Mutating a nanobody against Bridging integrator 3

The target is Bridging integrator 3 from Sauria, possibly a single domain of it: FKNPHRFSGVFPSLNMAVKRREQVLQDYKRLQSKVEKYEEKEKTGPILTKLHQAREELRPVKDDFEAKNKQLLEEMPKFYSSRTDYFKPSFESLIRAQ

The starting nanobody is: QVQLQESGGGLVQAGGSLRLSCAASGRISSNYVMGWFRQAPGTEREFVAAINQAKGKIYYADSVKGRFTISIDKAKNTVYLQMNSLKPEDTAVYYCAAIPIKLSEGGQDYWGQGTQVTVSS

Modelled complex:
Amino acid sequence: FKNPHRFSGVFPSLNMAVKRREQVLQDYKRLQSKVEKYEEKEKTGPILTKLHQAREELRPVKDDFEAKNKQLLEEMPKFYSSRTDYFKPSFESLIRAQ
Amino acid sequence: QVQLQESGGGLVQAGGSLRLSCAASGRISSNYVMGWFRQAPGTEREFVAAINQAKGKIYYADSVKGRFTISIDKAKNTVYLQMNSLKPEDTAVYYCAAIPIKLSEGGQDYWGQGTQVTVSS
């Protein structure tokens, strides 16, 4: 990233999106491990109840992670391209003002 | 993909019997534990009975042990709950469930729409 002062608002926004995705990923991994723990146990009544509850807890977190991950993967190419375009017009504007 | 349809609920006097049926659309593989749960108004869903065909294991909640019997007819792809010596506290909506042993092997938890059982004194 070549001109951090000119892109400062963009860098913090991208960093925040990456951080938010990472936090949800940690919750997703934790809840996935909880489900897997119950999946390995004998399927008694209490275990079936806990397994269902754990799977219901996991579902929204998995969906949230997948949505955030998809959004980030779609926006990174646009962000990189936008940075190039932003730098290019600024350079051209400097030349023309002369 | 599995769809579950319960039937056989209704109104019965205490001491009576009902037989619930749960017809499955689609193949119920050994990857599923088949079971019955129930929920009365203002309470959490409560485990009733389950059958794991792969392990040959049947489980009952203590509150129904000796009164209820779960069974499966593989040819009809149907799970049954025979309910004898019914009590007013058995009043609830009864749900059939197909619960995969592991999600990583495909599928999801499937639930029927429920069938009302009302036991009057």

All structures and binding effects here are computed predictions, not experimental measurements.

In the D109N design (numbering runs sequentially along each chain), predicted binding is weaker than in the starting nanobody, our reference until something beats it. D109, in CDR3, hydrogen bonds to target H52 and forms a salt bridge with target R55. Asparagine cannot be placed reliably, but it lacks the charge that bridge needs.

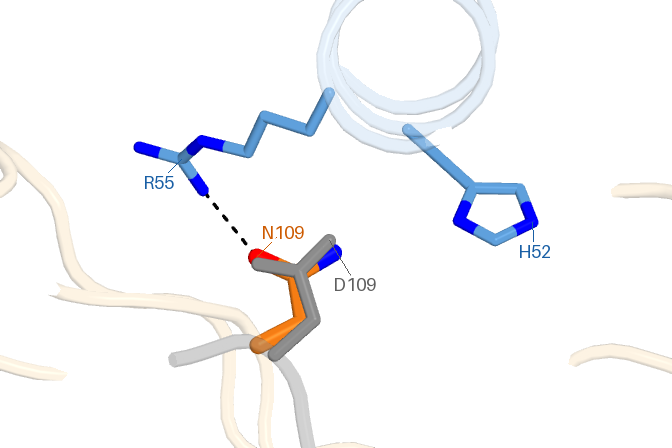
D109N beside target H52 and R55, with the old side chain gray, the new one orange and target residues blue. Only one of the repeated predictions is pictured each time, with dashes for its possible hydrogen bonds; the description keeps to bonds found in a majority of the models.

L103E leaves the nanobody a weaker predicted binder. L103, also in CDR3, rests against target R55 while its backbone hydrogen bonds to target E39. Glutamate's position is uncertain; it might pair with R55, but it also brings negative charge near E39.

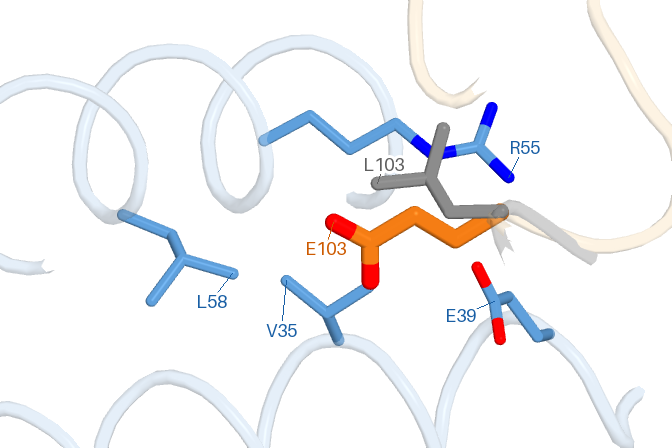
L103E with target V35, E39, R55 and L58.

By the model's reckoning, D109S binds more weakly than the reference. Serine has no dependable modelled position. Being short and neutral, it cannot replace the salt bridge to target R55, which again suggests that polarity alone is insufficient.

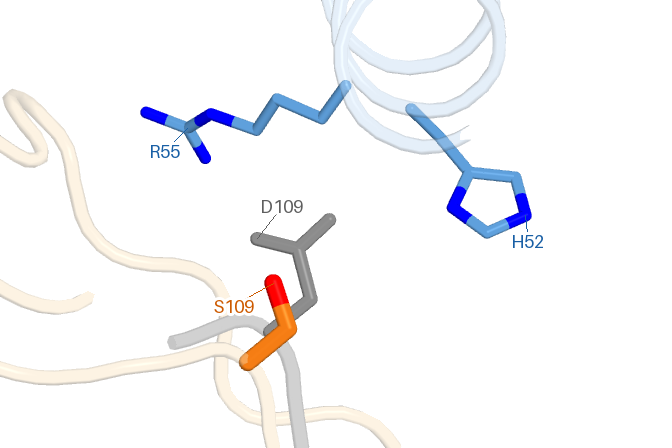
D109S with target H52 and R55.

Set against the reference, L103I is predicted to bind about the same. Isoleucine keeps the backbone hydrogen bond to target E39 and the packing against R55, as suits an aliphatic residue of equal size. Leucine stays.

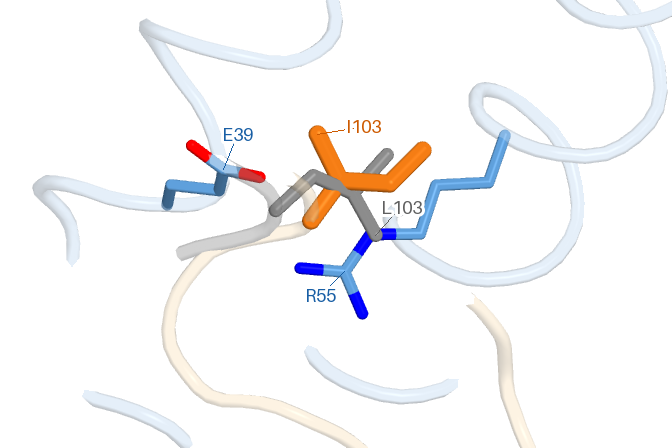
L103I with target E39 and R55.

In the Y59H design, computed binding is stronger than in the reference. This CDR2 tyrosine hydrogen bonds to target E42 and lies against the loop formed by E42, K43 and T44. Histidine keeps all but the K43 contact, while the binder's framework residue F47 gains contact with target L48. The smaller ring may let the surfaces settle together better. This becomes the reference.

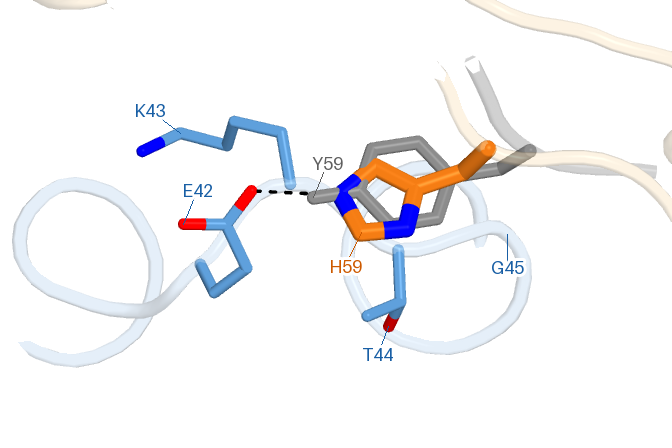
Y59H with target E42, K43, T44 and G45.

H59L is expected to leave the nanobody a much weaker binder. Leucine's placement is unresolved, but its side chain cannot make histidine's hydrogen bond to target E42, and it offers the loop no flat ring.

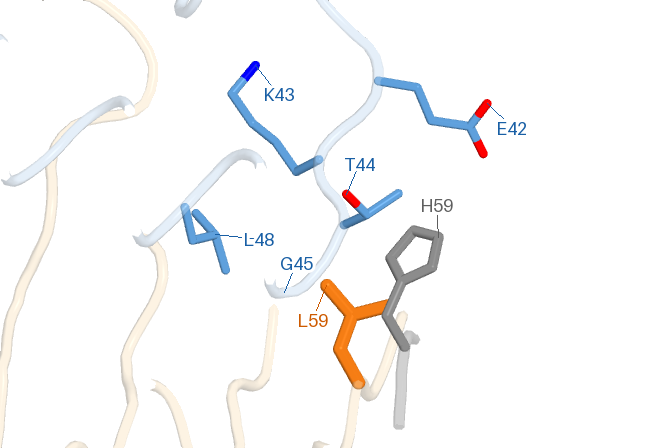
H59L with target E42, K43, T44, G45 and L48.

The model rates K102R a stronger binder than the reference. Both side chains at this CDR3 position lie against target E39; the starting design's salt bridge from K102 to target E40 is already absent in the reference. Arginine's broad charged group may suit this acidic patch, though the contacts do not explain the gain. The reference now carries Y59H and K102R.

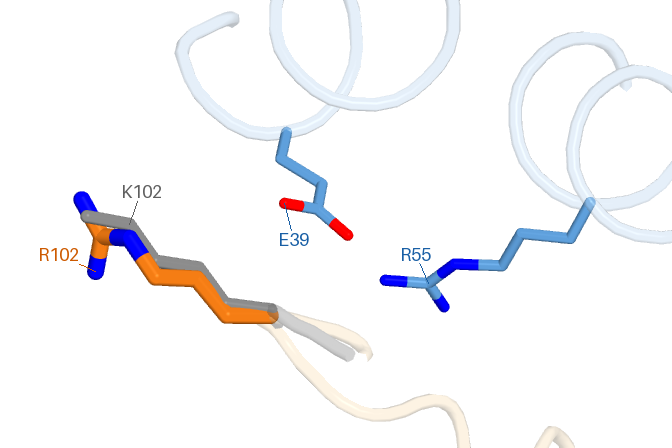
K102R with target E39 and R55.

Compared with the reference, A50F is predicted to bind far more weakly. A50, in CDR2, only grazes target L48. That might look like a gap to fill, but phenylalanine finds no reliable position and is probably too large for the space.

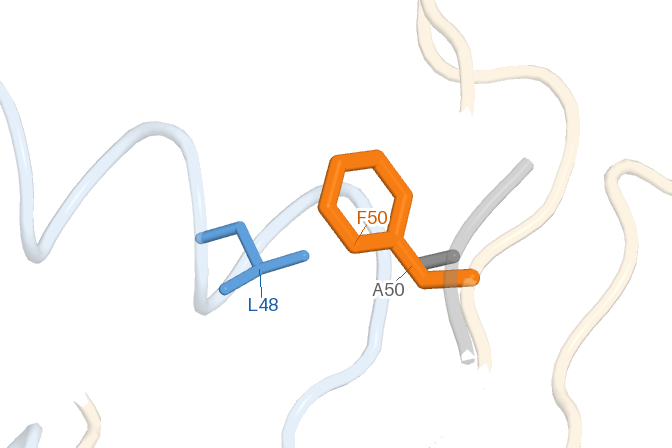
A50F with target L48.

In the L103R design, modelled binding is far weaker than in the reference. Arginine's contacts are uncertain. Replacing the leucine that leans on target R55 with a long, positive side chain plausibly trades packing for repulsion.

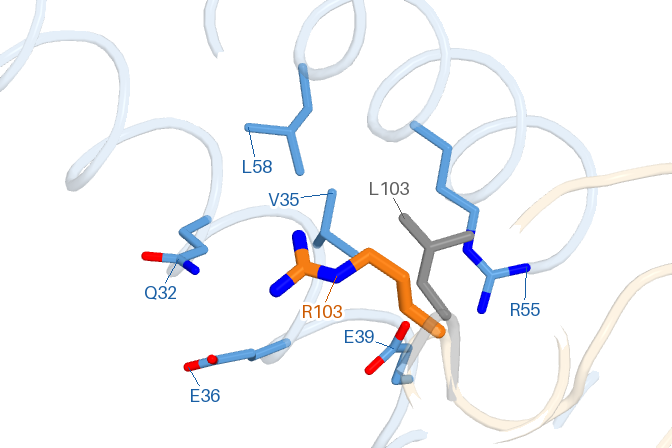
L103R with target Q32, V35, E36, E39, R55 and L58.

L103F makes the nanobody a much weaker predicted binder. The ring cannot be placed with confidence. Since isoleucine is tolerated, the spot beside target E39 and R55 seems to select for size and shape as well as hydrophobicity.

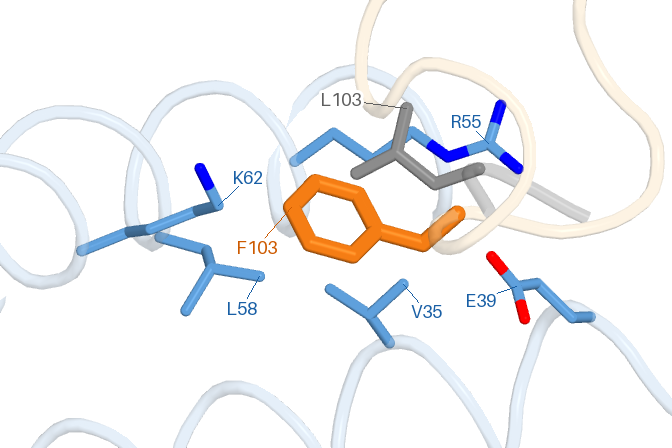
L103F with target V35, E39, R55, L58 and K62.

According to the model, V33I is about as good a binder as the reference. V33, in CDR1, sits against target K43 and L48, and isoleucine touches the same residues. The extra carbon brings no evident benefit, so valine stays.

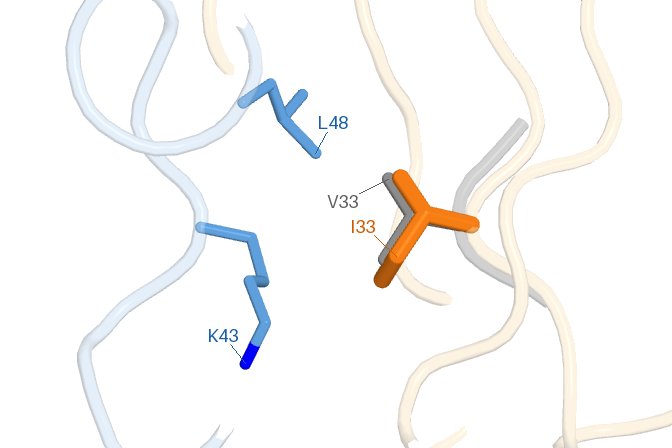
V33I with target K43 and L48.

Next to the reference, D109P is expected to bind more weakly. The hydrogen bond to target H52 and the salt bridge to R55 disappear, and proline makes no lasting contact in their place. It may also constrain the loop, but lost charge is what it shares with asparagine and serine.

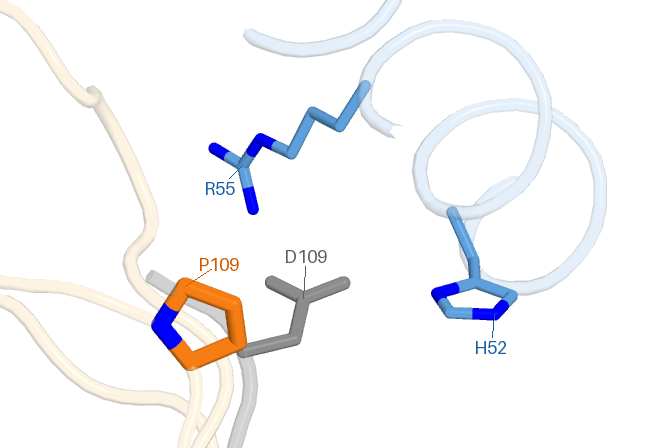
D109P with target H52 and R55.

In the R102Q design, predicted binding is far weaker than in the reference. Glutamine still lies against target E39, so the contacts alone do not explain the drop. Positive charge near that glutamate probably matters, since lysine and arginine both supply it.

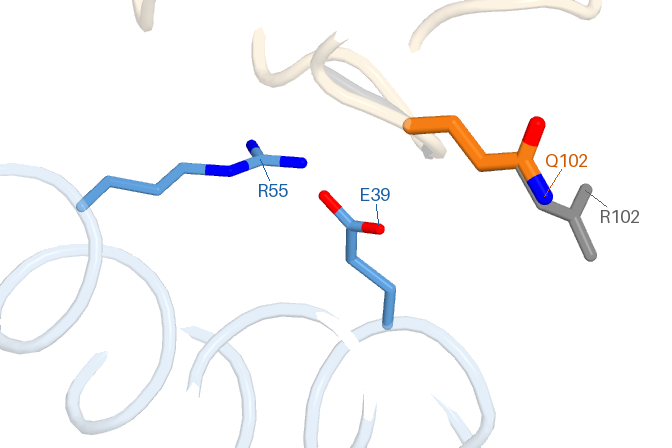
R102Q with target E39 and R55.

V33S leaves a much weaker binder in the model. Serine's position is unclear, but a small polar group is probably a poor substitute for valine against target L48 and the hydrocarbon stem of K43.

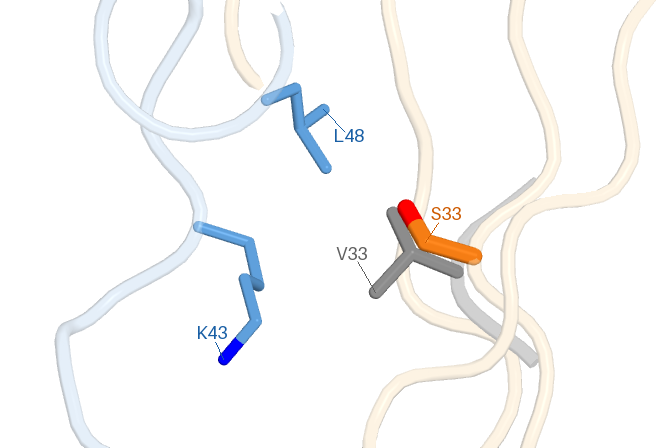
V33S with target K43 and L48.

By the model's estimate, V33Q binds far more weakly than the reference. Glutamine cannot be positioned reliably. It is longer than valine and has a polar tip, so the patch at target K43 and L48 appears to prefer compact, nonpolar side chains.

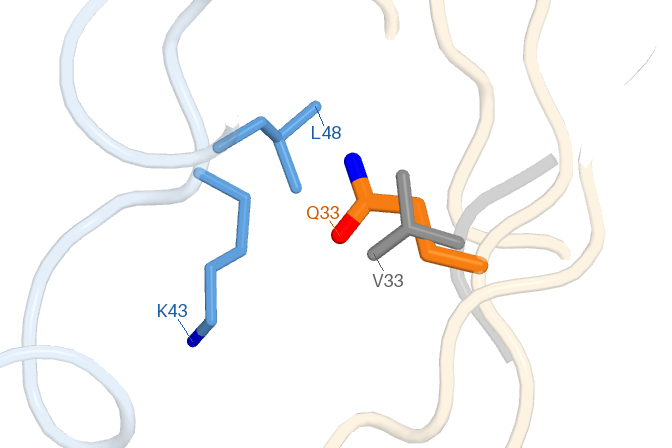
V33Q with target K43 and L48.

Against the reference, I99F is predicted to bind more tightly. I99, in CDR3, touches target L48, whereas phenylalanine reaches both L48 and H52, a helical turn apart. Covering more of that helix face likely explains the gain. I99F joins Y59H and K102R in the reference.

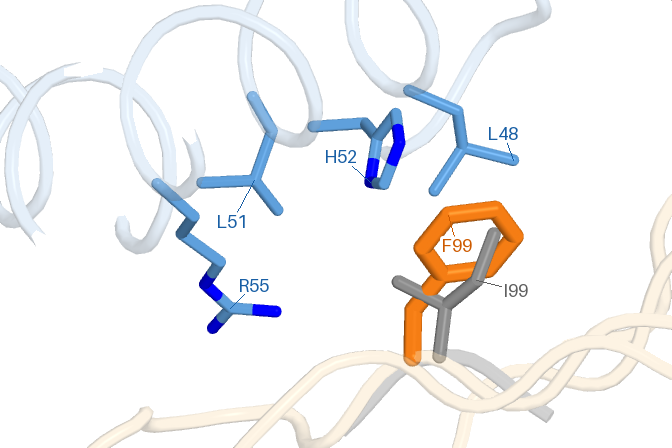
I99F with target L48, L51, H52 and R55.

In the F99Y design, computed binding is weaker than in the reference. Tyrosine still contacts target L48 and H52, but binder D109 loses the packing against H52 that it has in the reference. The added hydroxyl may disturb that neighboring interaction.

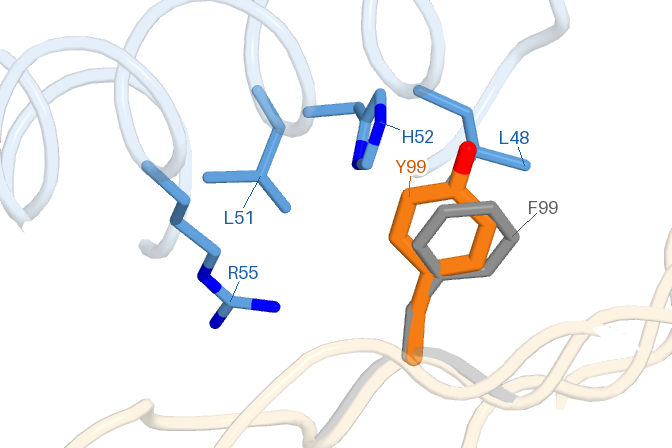
F99Y with target L48, L51, H52 and R55.

S30N leaves the nanobody about equally good in predicted binding. Neither serine nor asparagine at this CDR1 position keeps contact with the target, which fits the neutral result. Serine stays.

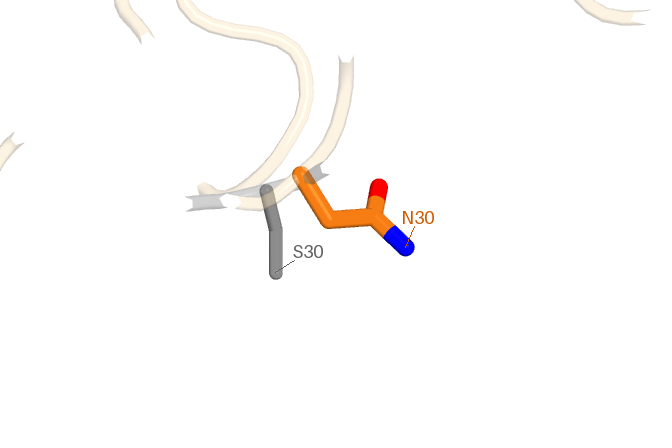
S30N, with no target residue near enough to draw.

The model judges V33S, now tried with F99 present, a far weaker binder than the reference. Where valine rests on target K43 and L48, serine only brushes K43. The phenylalanine, although it also touches L48, apparently cannot make up for that loss.

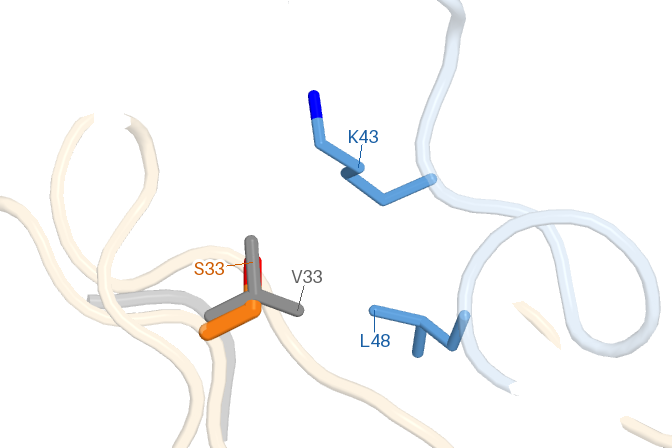
V33S with target K43 and L48.

The best design overall carries Y59H, I99F and K102R. It is predicted to bind far better than the start, with moderate confidence in the modelled interface. Its sequence is: QVQLQESGGGLVQAGGSLRLSCAASGRISSNYVMGWFRQAPGTEREFVAAINQAKGKIHYADSVKGRFTISIDKAKNTVYLQMNSLKPEDTAVYYCAAFPIRLSEGGQDYWGQGTQVTVSS

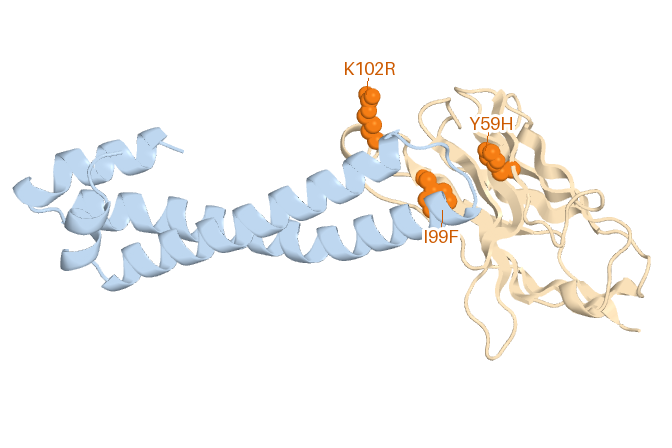
The final complex, with the target pale blue, the binder pale orange and side chains that differ from the start as orange spheres.

For this target, the predictions favor nonpolar cover around L48: valine or isoleucine at binder position 33, and phenylalanine at 99 to reach target H52 as well. The binder's framework adds F47 against target G45 and L48, and W111 against H52, though neither is varied here. Around that patch, the favored binder residues are histidine at 59 to hydrogen bond with target E42, arginine at 102 beside target E39, leucine or isoleucine at 103 against target R55, and aspartate at 109 to engage target H52 and R55. The backbones of binder P100 and L103 add hydrogen bonds to target R55 and E39, respectively.

On the binder, the predictions argue against polar residues at 33, a bulky ring at 50, leucine at 59, tyrosine's hydroxyl at 99, charged or aromatic residues at 103, and removing the charge at 102 or 109.